Target, an SDR family oxidoreductase from Alphaproteobacteria (possibly one domain of it): MPPCAALRASAYGVSKAALIQLTRNLAVEWGPSGIRVNSIAPGLIKTEFARELWEDPEWLEKIENRTPLRRIGTPEDIAGVALFLASDASAYVTGQVIVADGGELIS
Starting binder, a nanobody: QVQLQESGGGLVQAGGSLRVSCAASGRPLSLYTTAWFRQAPGKEREFLAAMLTDAILAYGDSVRGRFTISRDYAKNSVDLQLDGLRPEDTAVYYCAALGRGSVGIRPGDYDYWGQGTQVTVSS

Computed backbone of the complex, before any changes:
């Protein structure tokens, strides 16, 4: 049985460090079976669930000003990272967290 | 109790593309780890990909960049994009779900299954 089969995770109840470690643990456990495991950590993304926020021009301006790429992300930005992680271009990439936040975390 | 329904299968020429979708009824799909498997005639079910959370993606060796798992929030579905299809990809494609706090790569790890959608790739 995989050792991680019963592990539970929640965005609000699990630290970023715990999600990173889960990705690493699964990559190690499943690598010999030819399975790569990676995570995407998106920044703020323009979605229906965030509509109230990104329709607020003052909130949107603050986000844009603090983000090095000077824009809120889109689902297409995240889809591109997912495509990379599915492709042979990332064949040697496993156990990694890809932060896709327009540079906000390091700004 | 969640009920899963796959859609999007069909007949396609080699080199073509299809998108298969897994929709849930009864319970929101966000409560589950969702995986795609396939079963070719005479073969065991093979793991293709899983979305363990919105953040964690796992891909099987046979995918090799041709298949991409994604969540479609507008349709409340977990989809598998199948590109560069070959005759050997002919199989029934199955969606499976497991309670969100658990994860697995074997068919026996999953509690809920759809009926499958047939993908047939002609030369």
């Amino acid at each position: 049985m995989p050792p991680c089969a019963a592990l539970r995770a929640s965005a609000y109840g699990v630290s970023k460090a715990a999600l990173i470690q889960l990705t690493r643990n699964l990559a190690v456990e499943w690598g010999p079976s030819g399975i790569r495991v990676n995570s995407i950590a998106p920044g703020l993304i323009k979605t229906e669930f965030a509509r109230e926020l990104w329709e607020d021009p003052e909130w949107l301006e603050k986000i844009e000003n603090r983000t090095p790429l000077r824009r809120i992300g889109t689902p297409e930005d995240i889809a591109g990272v997912a495509l990379f992680l599915a492709s042979d271009a990332s064949a040697y990439v496993t156990g990694q967290v890809i932060v896709a936040d327009g540079g906000e975390l390091i700004s | 109790q969640v009920q899963l329904q796959e859609s999007g299968g069909g007949l396609v020429q080699a080199g073509g593309s299809l998108r298969v979708s897994c929709a849930a009824s009864g319970r929101p799909l966000s409560l589950y780890t969702t995986a795609w498997f396939r079963q070719a005639p005479g073969k065991e079910r093979e793991f293709l990909a899983a979305m363990l959370t919105d953040a964690i993606l796992a891909y099987g060796d046979s995918v090799r960049g041709r298949f991409t798992i994604s969540r479609d929030y507008a349709k409340n579905s977990v989809d598998l994009q199948l590109d560069g299809l070959r005759p050997e990809d002919t199989a029934v494609y199955y969606c499976a779900a497991l309670g969100r706090g658990s994860v697995g790569i074997r068919p026996g790890d999953y509690d809920y299954w759809g009926q499958g959608t047939q993908v047939t790739v002609s030369s």

The structures, and the direction of every change in binding, are computational predictions that no measurement has confirmed. Residues are numbered sequentially along each chain as shown.

### Step 1: Ile105Phe

Ile105 sits in the binder's third CDR loop (CDR3), where it packs against the target's Trp30, at a helix, and Ile35, in the loop that follows. The swap replaces its branched aliphatic side chain with an aromatic ring.

For the binder carrying Ile105Phe, association with the target is predicted to be strongly favored over the starting design, so Phe105 is carried forward. In the model, Phe105 keeps both contacts and adds the target's Ser33. The likely reason is that a larger, flat aromatic side chain covers more of this mostly apolar patch.

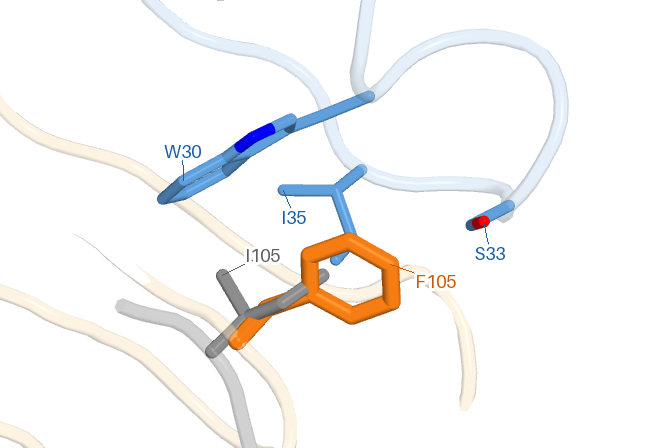
Ile105Phe beside the target's Trp30, Ser33 and Ile35, with the old side chain in gray, the new one in orange and the target's residues in blue. In every panel, a dashed line is a polar contact in that particular model; the discussion ignores those that don't recur across predictions.

### Step 2: Tyr59Phe

Tyr59 lies in the second CDR loop (CDR2). Its backbone hydrogen-bonds with the backbone of the target's Arg36, while its side chain rests on Leu85 and Ala86 of a target helix. The swap removes only the hydroxyl group.

Model output for Tyr59Phe is improved binding to the target, and Phe59 joins the parent sequence. The backbone pairing and both side-chain contacts persist. Elsewhere, the binder's Leu57 now meets the target's Ala82, and its Thr68 meets Leu83. Presumably the polar hydroxyl gains little beside such apolar neighbors.

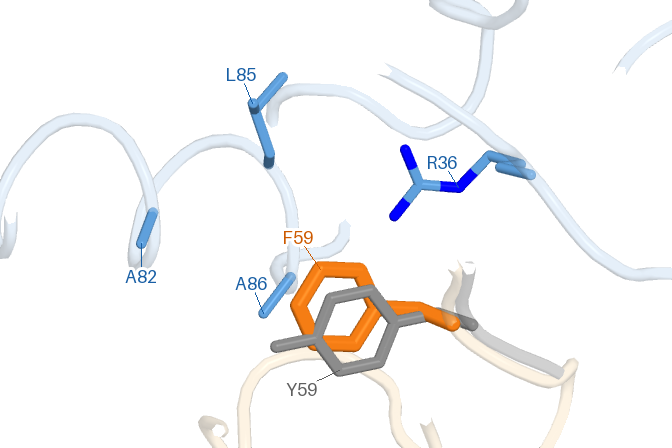
Tyr59Phe with the target's Arg36, Ala82, Leu85 and Ala86.

### Step 3: Phe105Val

Phe105, in CDR3, packs on the target's Trp30, Ser33 and Ile35. The swap puts a small, branched aliphatic side chain in its place.

With Phe105Val in place, the target is expected to be engaged much worse than by the parent sequence, which stands unchanged. Val105 still reaches Trp30 and Ile35 but no longer Ser33. Valine is apolar too, so the loss probably reflects its smaller size and missing ring.

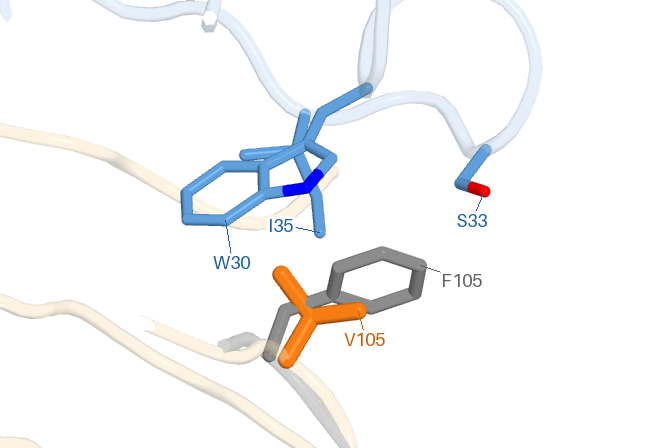
Phe105Val with the target's Trp30, Ser33 and Ile35.

### Step 4: Leu52Val + Leu57Tyr + Val103Gly

Three swaps arrive together. In CDR2, Leu52 has only slight contact with the target's Leu26 and Trp30, while Leu57 pairs backbone to backbone with Asn38 and packs on Ala82. In CDR3, Val103 packs on Leu26 and Trp30.

In silico, Leu52Val + Leu57Tyr + Val103Gly should raise affinity for the target, and all three enter the parent sequence. Val52 now packs on Leu26. Tyr57 keeps its backbone pairing and shifts its side chain to Ile40. Gly103 has little left to offer Trp30, but the neighboring Ser102 gains contact with Leu26. The gain belongs to the trio; nothing here shows which member matters.

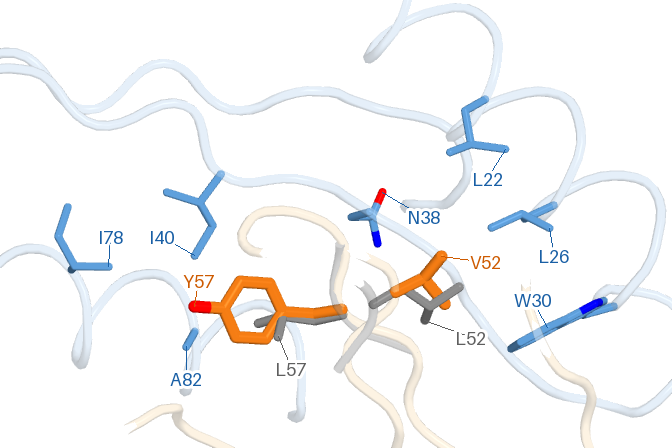
Leu52Val and Leu57Tyr among the target's Leu22, Leu26, Trp30, Asn38, Ile40, Ile78 and Ala82.

### Step 5: Tyr57Lys

Tyr57, in CDR2, pairs with Asn38 through its backbone and packs its ring on Ile40, both on target strands. The swap installs a long, positively charged side chain.

The computed verdict on the Tyr57Lys variant is an impaired binder, so Tyr57 stays. The backbone pairing survives, but the packing on Ile40 disappears, as does Ser102's contact with Leu26. A charged group is probably a poor match for apolar Ile40.

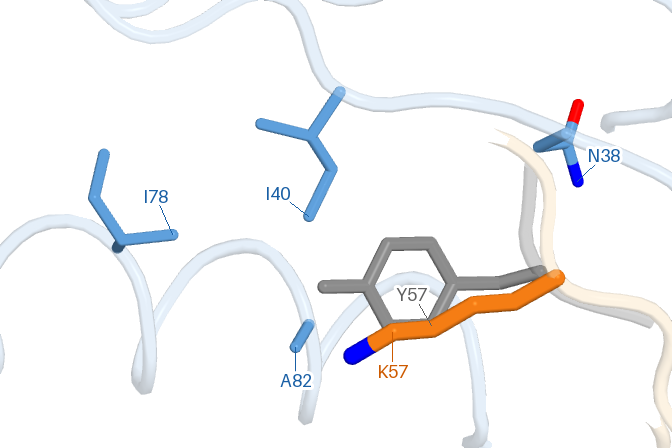
Tyr57Lys with the target's Asn38, Ile40, Ile78 and Ala82.

### Step 6: Phe105Arg

Phe105 again packs on the target's Trp30, Ser33 and Ile35. This swap trades the ring for a long side chain ending in a positive charge.

For the binder carrying Phe105Arg, association with the target is predicted to be disfavored relative to the parent sequence, which is retained. Arg105 packs only on Ile35, although the binder's Asp61 gains contact with the target's Gly34. Length alone does not seem to replace an apolar aromatic surface here.

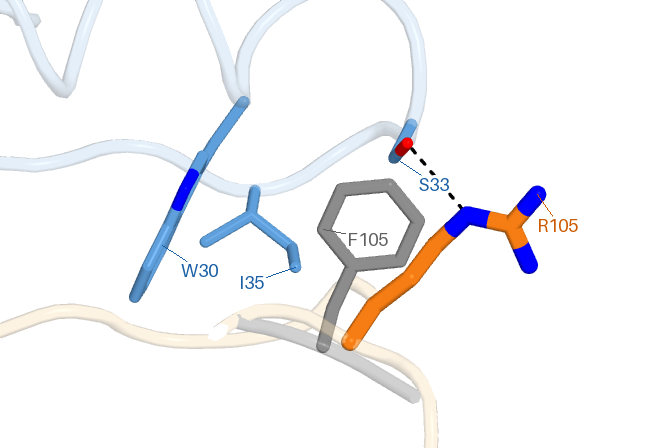
Phe105Arg with the target's Trp30, Ser33 and Ile35.

### Step 7: Phe59Tyr

Phe59, in CDR2, pairs with Arg36 through its backbone and packs on the target's Leu85 and Ala86. The swap restores the hydroxyl of the starting design.

Model output for Phe59Tyr is impaired binding to the target, and Phe59 is kept. Tyr59 retains all the direct contacts, while Thr68 loses its contact with Leu83. The result mirrors step 2 and fits the same inference: a polar hydroxyl is unwelcome in this apolar setting.

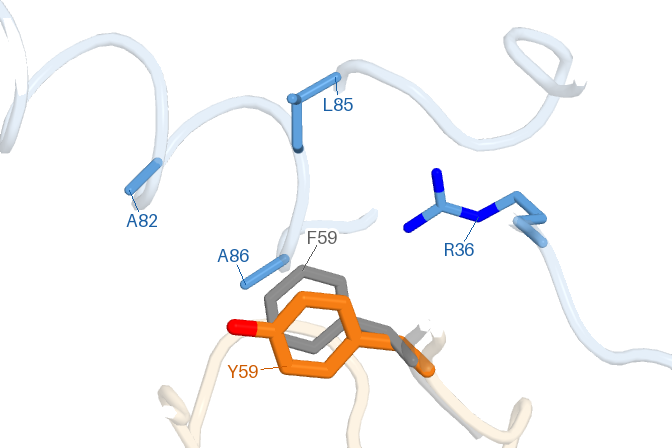
Phe59Tyr with the target's Arg36, Ala82, Leu85 and Ala86.

### Step 8: Gly103Val + Gly104Ser + Phe105Ile

This step changes three consecutive CDR3 residues. Gly103 and Gly104 each graze the target's Trp30, while Phe105 packs on Trp30, Ser33 and Ile35.

With the three swaps in place, the target is predicted to be engaged worse than by the parent sequence, which remains as it was. Val103 packs on Leu26 and Trp30 and its backbone hydrogen-bonds to Trp30; Ser104 also packs on Trp30. Ile105, however, loses Ser33, and the contacts of Thr68 with Leu83 and Ser102 with Leu26 vanish. Losing the aromatic ring at 105 may outweigh the new contacts, but the swaps are not separated.

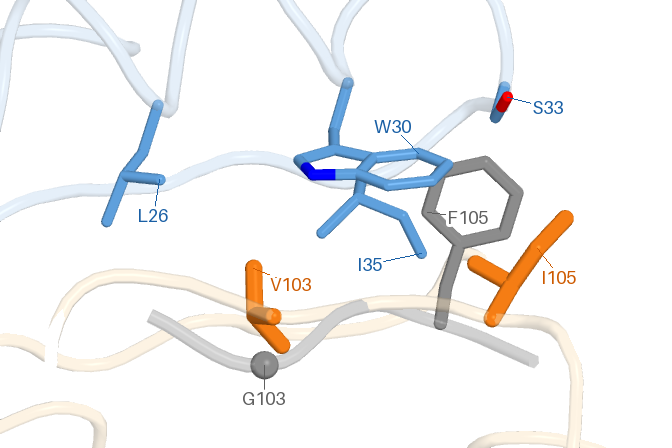
Phe105Ile and Gly103Val with the target's Leu26, Trp30, Ser33 and Ile35.

### Step 9: Val52Leu + Ala55Gly + Phe59Tyr

All three positions lie in CDR2. Val52 packs on the target's Leu26; Ala55 packs on Leu19 and pairs with Ile40 through its backbone; Phe59 pairs with Arg36 and packs on Leu85 and Ala86.

In silico, the combination should lower affinity for the target, and none of it is adopted. Leu52 only skims Leu26, and Gly55 loses both its packing and its backbone pairing. Tyr59 holds its contacts, Thr68 loses Leu83, and Asp61 gains Gly34. Phe59Tyr is already unfavorable alone in step 7, so the share of the other two is unknown.

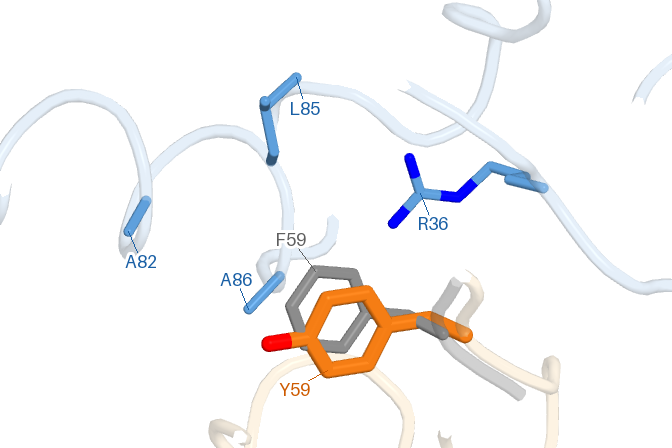
Phe59Tyr, from the triple swap, with the target's Arg36, Ala82, Leu85 and Ala86.

### Step 10: Ser102Pro

Ser102, in CDR3, packs on Leu26 of a target helix. The swap replaces a small polar residue with a rigid, apolar one.

The computed verdict on the Ser102Pro variant is an equivalent binder; the parent sequence keeps Ser102. Pro102 makes the same contact with Leu26, which may be why little changes.

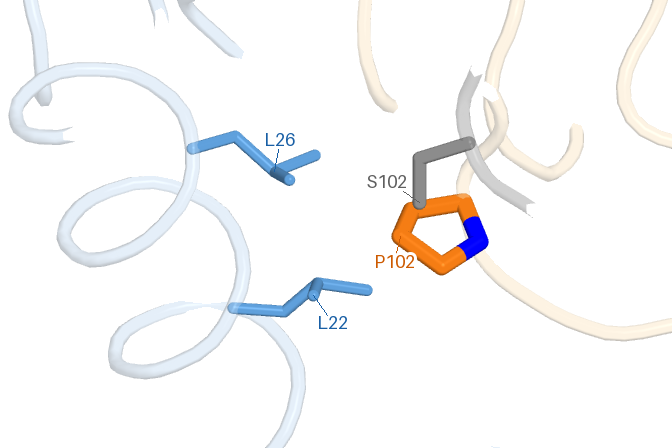
Ser102Pro with the target's Leu22 and Leu26.

### Step 11: Ile56Val + Phe59Pro + Ser102Asn

Ile56, in CDR2, packs on the target's Leu19 and Leu22. Phe59 provides the Arg36 pairing and the packing on Leu85 and Ala86, and Ser102 touches Leu26.

For the binder carrying these three swaps, association with the target is predicted to be strongly disfavored relative to the parent sequence, which is unchanged. The model gives no reliable placement for the variant, so its new contacts cannot be read. Proline at 59 is a plausible culprit, since it lacks a backbone NH and an aromatic ring, but the swaps are not tested apart.

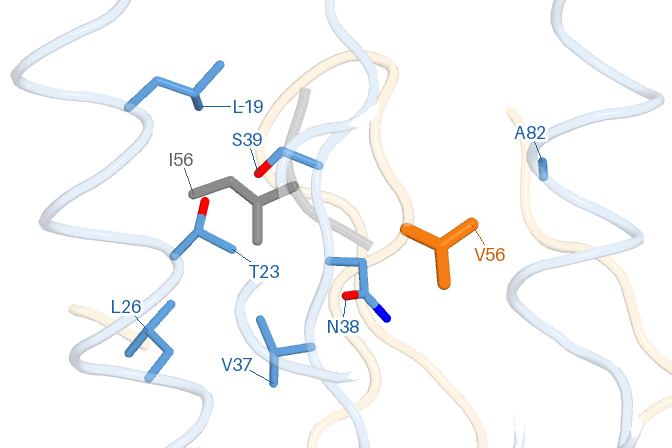
Ile56Val, laid onto the earlier design's pose, near the target's Leu19, Thr23, Leu26, Val37, Asn38, Ser39 and Ala82.

### Step 12: Ile56Val + Phe59Gly + Gly104His

Ile56 and Phe59 hold the same CDR2 contacts as before, and Gly104, in CDR3, lightly touches Trp30. The swaps trim the first, strip the side chain from the second and add a bulky ring to the third.

Model output for the trio is severely impaired binding to the target, and the parent sequence stands. Again the variant cannot be placed with confidence. Losing the whole aromatic side chain at 59 may contribute, though no single swap can be blamed.

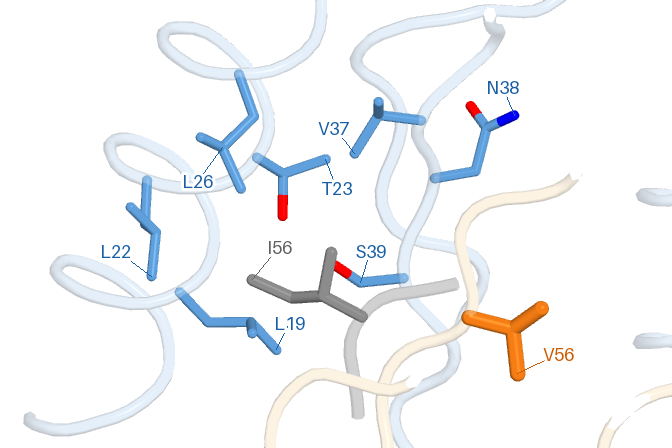
Ile56Val, laid onto the earlier design's pose, near the target's Leu19, Leu22, Thr23, Leu26, Val37, Asn38 and Ser39.

### Step 13: Phe59Leu

Phe59 pairs with Arg36 through its backbone and packs on Leu85 and Ala86. Leucine keeps the apolar character but not the ring.

With Phe59Leu in place, the target is expected to be engaged worse than by the parent sequence, so Phe59 remains. Leu59 preserves the direct contacts, and only Thr68's contact with Leu83 is lost. An aromatic side chain apparently suits this position better than an aliphatic one, though the contacts explain little of why.

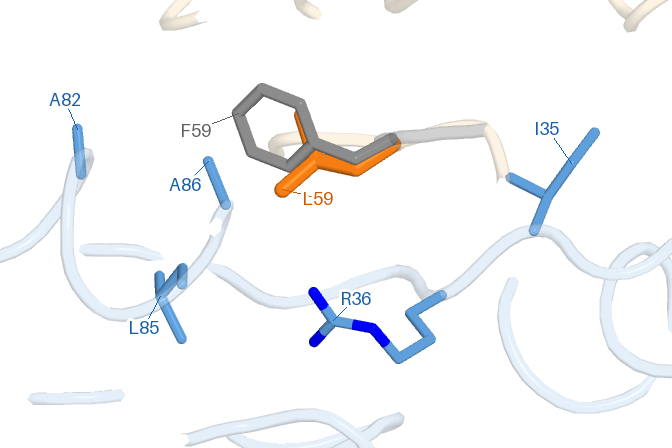
Phe59Leu with the target's Ile35, Arg36, Ala82, Leu85 and Ala86.

### Step 14: Ser102Tyr

Ser102 packs on the target's Leu26. The swap substitutes a much larger aromatic side chain.

In silico, Ser102Tyr should not alter affinity for the target, and Ser102 is retained. Tyr102 touches Leu22 as well as Leu26, yet the extra contact brings no predicted benefit; the contacts do not show why.

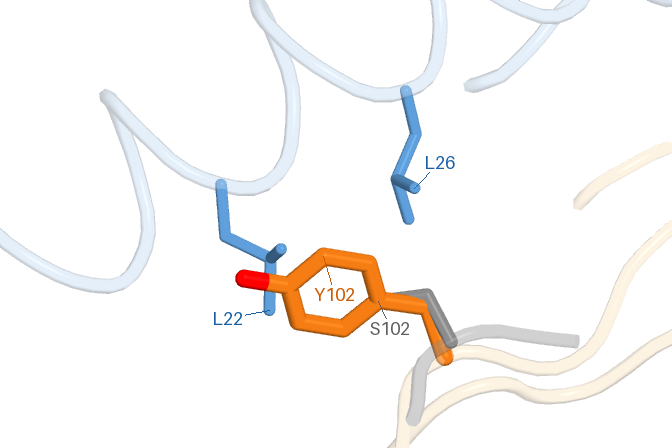
Ser102Tyr with the target's Leu22 and Leu26.

### Step 15: Tyr57Ala

Tyr57 pairs with Asn38 through its backbone and packs on Ile40. The swap cuts the side chain back to a methyl group.

The computed verdict on the Tyr57Ala variant is a severely impaired binder, and Tyr57 stays. The backbone pairing remains, but the contact with Ile40 is gone. Alanine is probably too small to cover this apolar surface.

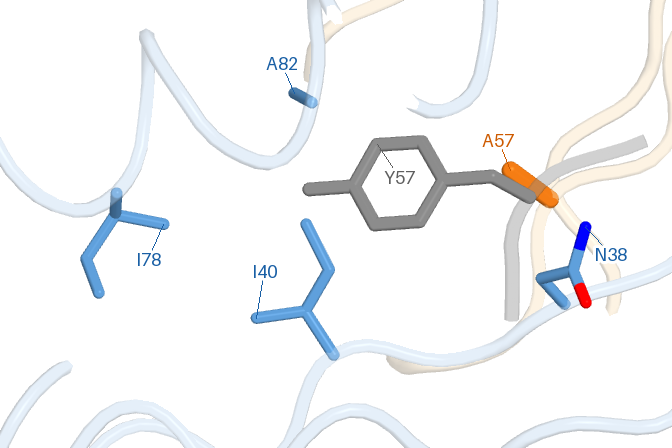
Tyr57Ala with the target's Asn38, Ile40, Ile78 and Ala82.

### Step 16: Tyr57Leu

Tyr57 holds the same pairing with Asn38 and packing on Ile40. The swap exchanges its ring for a sizable aliphatic side chain.

For the binder carrying Tyr57Leu, association with the target is predicted to be on par with the parent sequence, which is kept. Leu57 maintains the backbone pairing and packs on Ala82 instead of Ile40. Either apolar contact seems to serve, so Leu57Tyr is unlikely to be the main source of the gain in step 4.

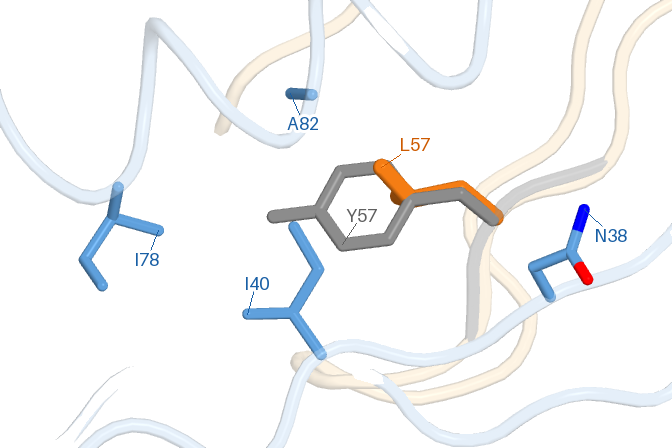
Tyr57Leu with the target's Asn38, Ile40, Ile78 and Ala82.

### What this target wants from a binder

The best design overall is the parent sequence as it stands after step 4, carrying Leu52Val + Leu57Tyr + Tyr59Phe + Val103Gly + Ile105Phe. It is predicted to bind far better than the starting nanobody.

Final binder: QVQLQESGGGLVQAGGSLRVSCAASGRPLSLYTTAWFRQAPGKEREFLAAMVTDAIYAFGDSVRGRFTISRDYAKNSVDLQLDGLRPEDTAVYYCAALGRGSGGFRPGDYDYWGQGTQVTVSS

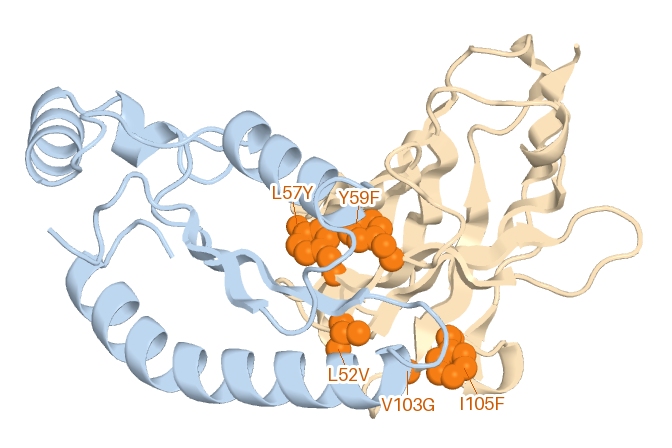
The whole final complex, with the target in pale blue, the binder in pale orange and the side chains that differ from the start as orange spheres.

The predictions favor a binder that lays apolar side chains over the target's helices and the adjoining loop while its CDR2 backbone pairs with the strand residues Arg36, Asn38 and Ile40.

Position 105 carries much of the interface and favors phenylalanine, facing Trp30, Ser33 and Ile35. Valine and arginine are both predicted to be worse there, and isoleucine is the weaker choice in step 1. Position 59 also favors phenylalanine: tyrosine's hydroxyl and leucine's lack of a ring each carry a predicted cost, while proline and glycine appear only in combinations that fare very badly.

Position 57 needs a side chain of some size with apolar surface. Tyrosine and leucine are predicted to be equivalent, lysine is worse and alanine much worse, even though all keep the backbone pairing. Position 102 is more forgiving, accepting serine, proline or tyrosine; asparagine is tested only in company.

Valine at 52 and glycine at 103 come with a predicted gain, but their separate effects remain unresolved, as do those of changes at 55, 56 and 104. The safest reading is to keep the aromatic rings at 59 and 105, avoid charge at 57 and 105, and not count contacts as proof: several variants keep or add them without any predicted benefit.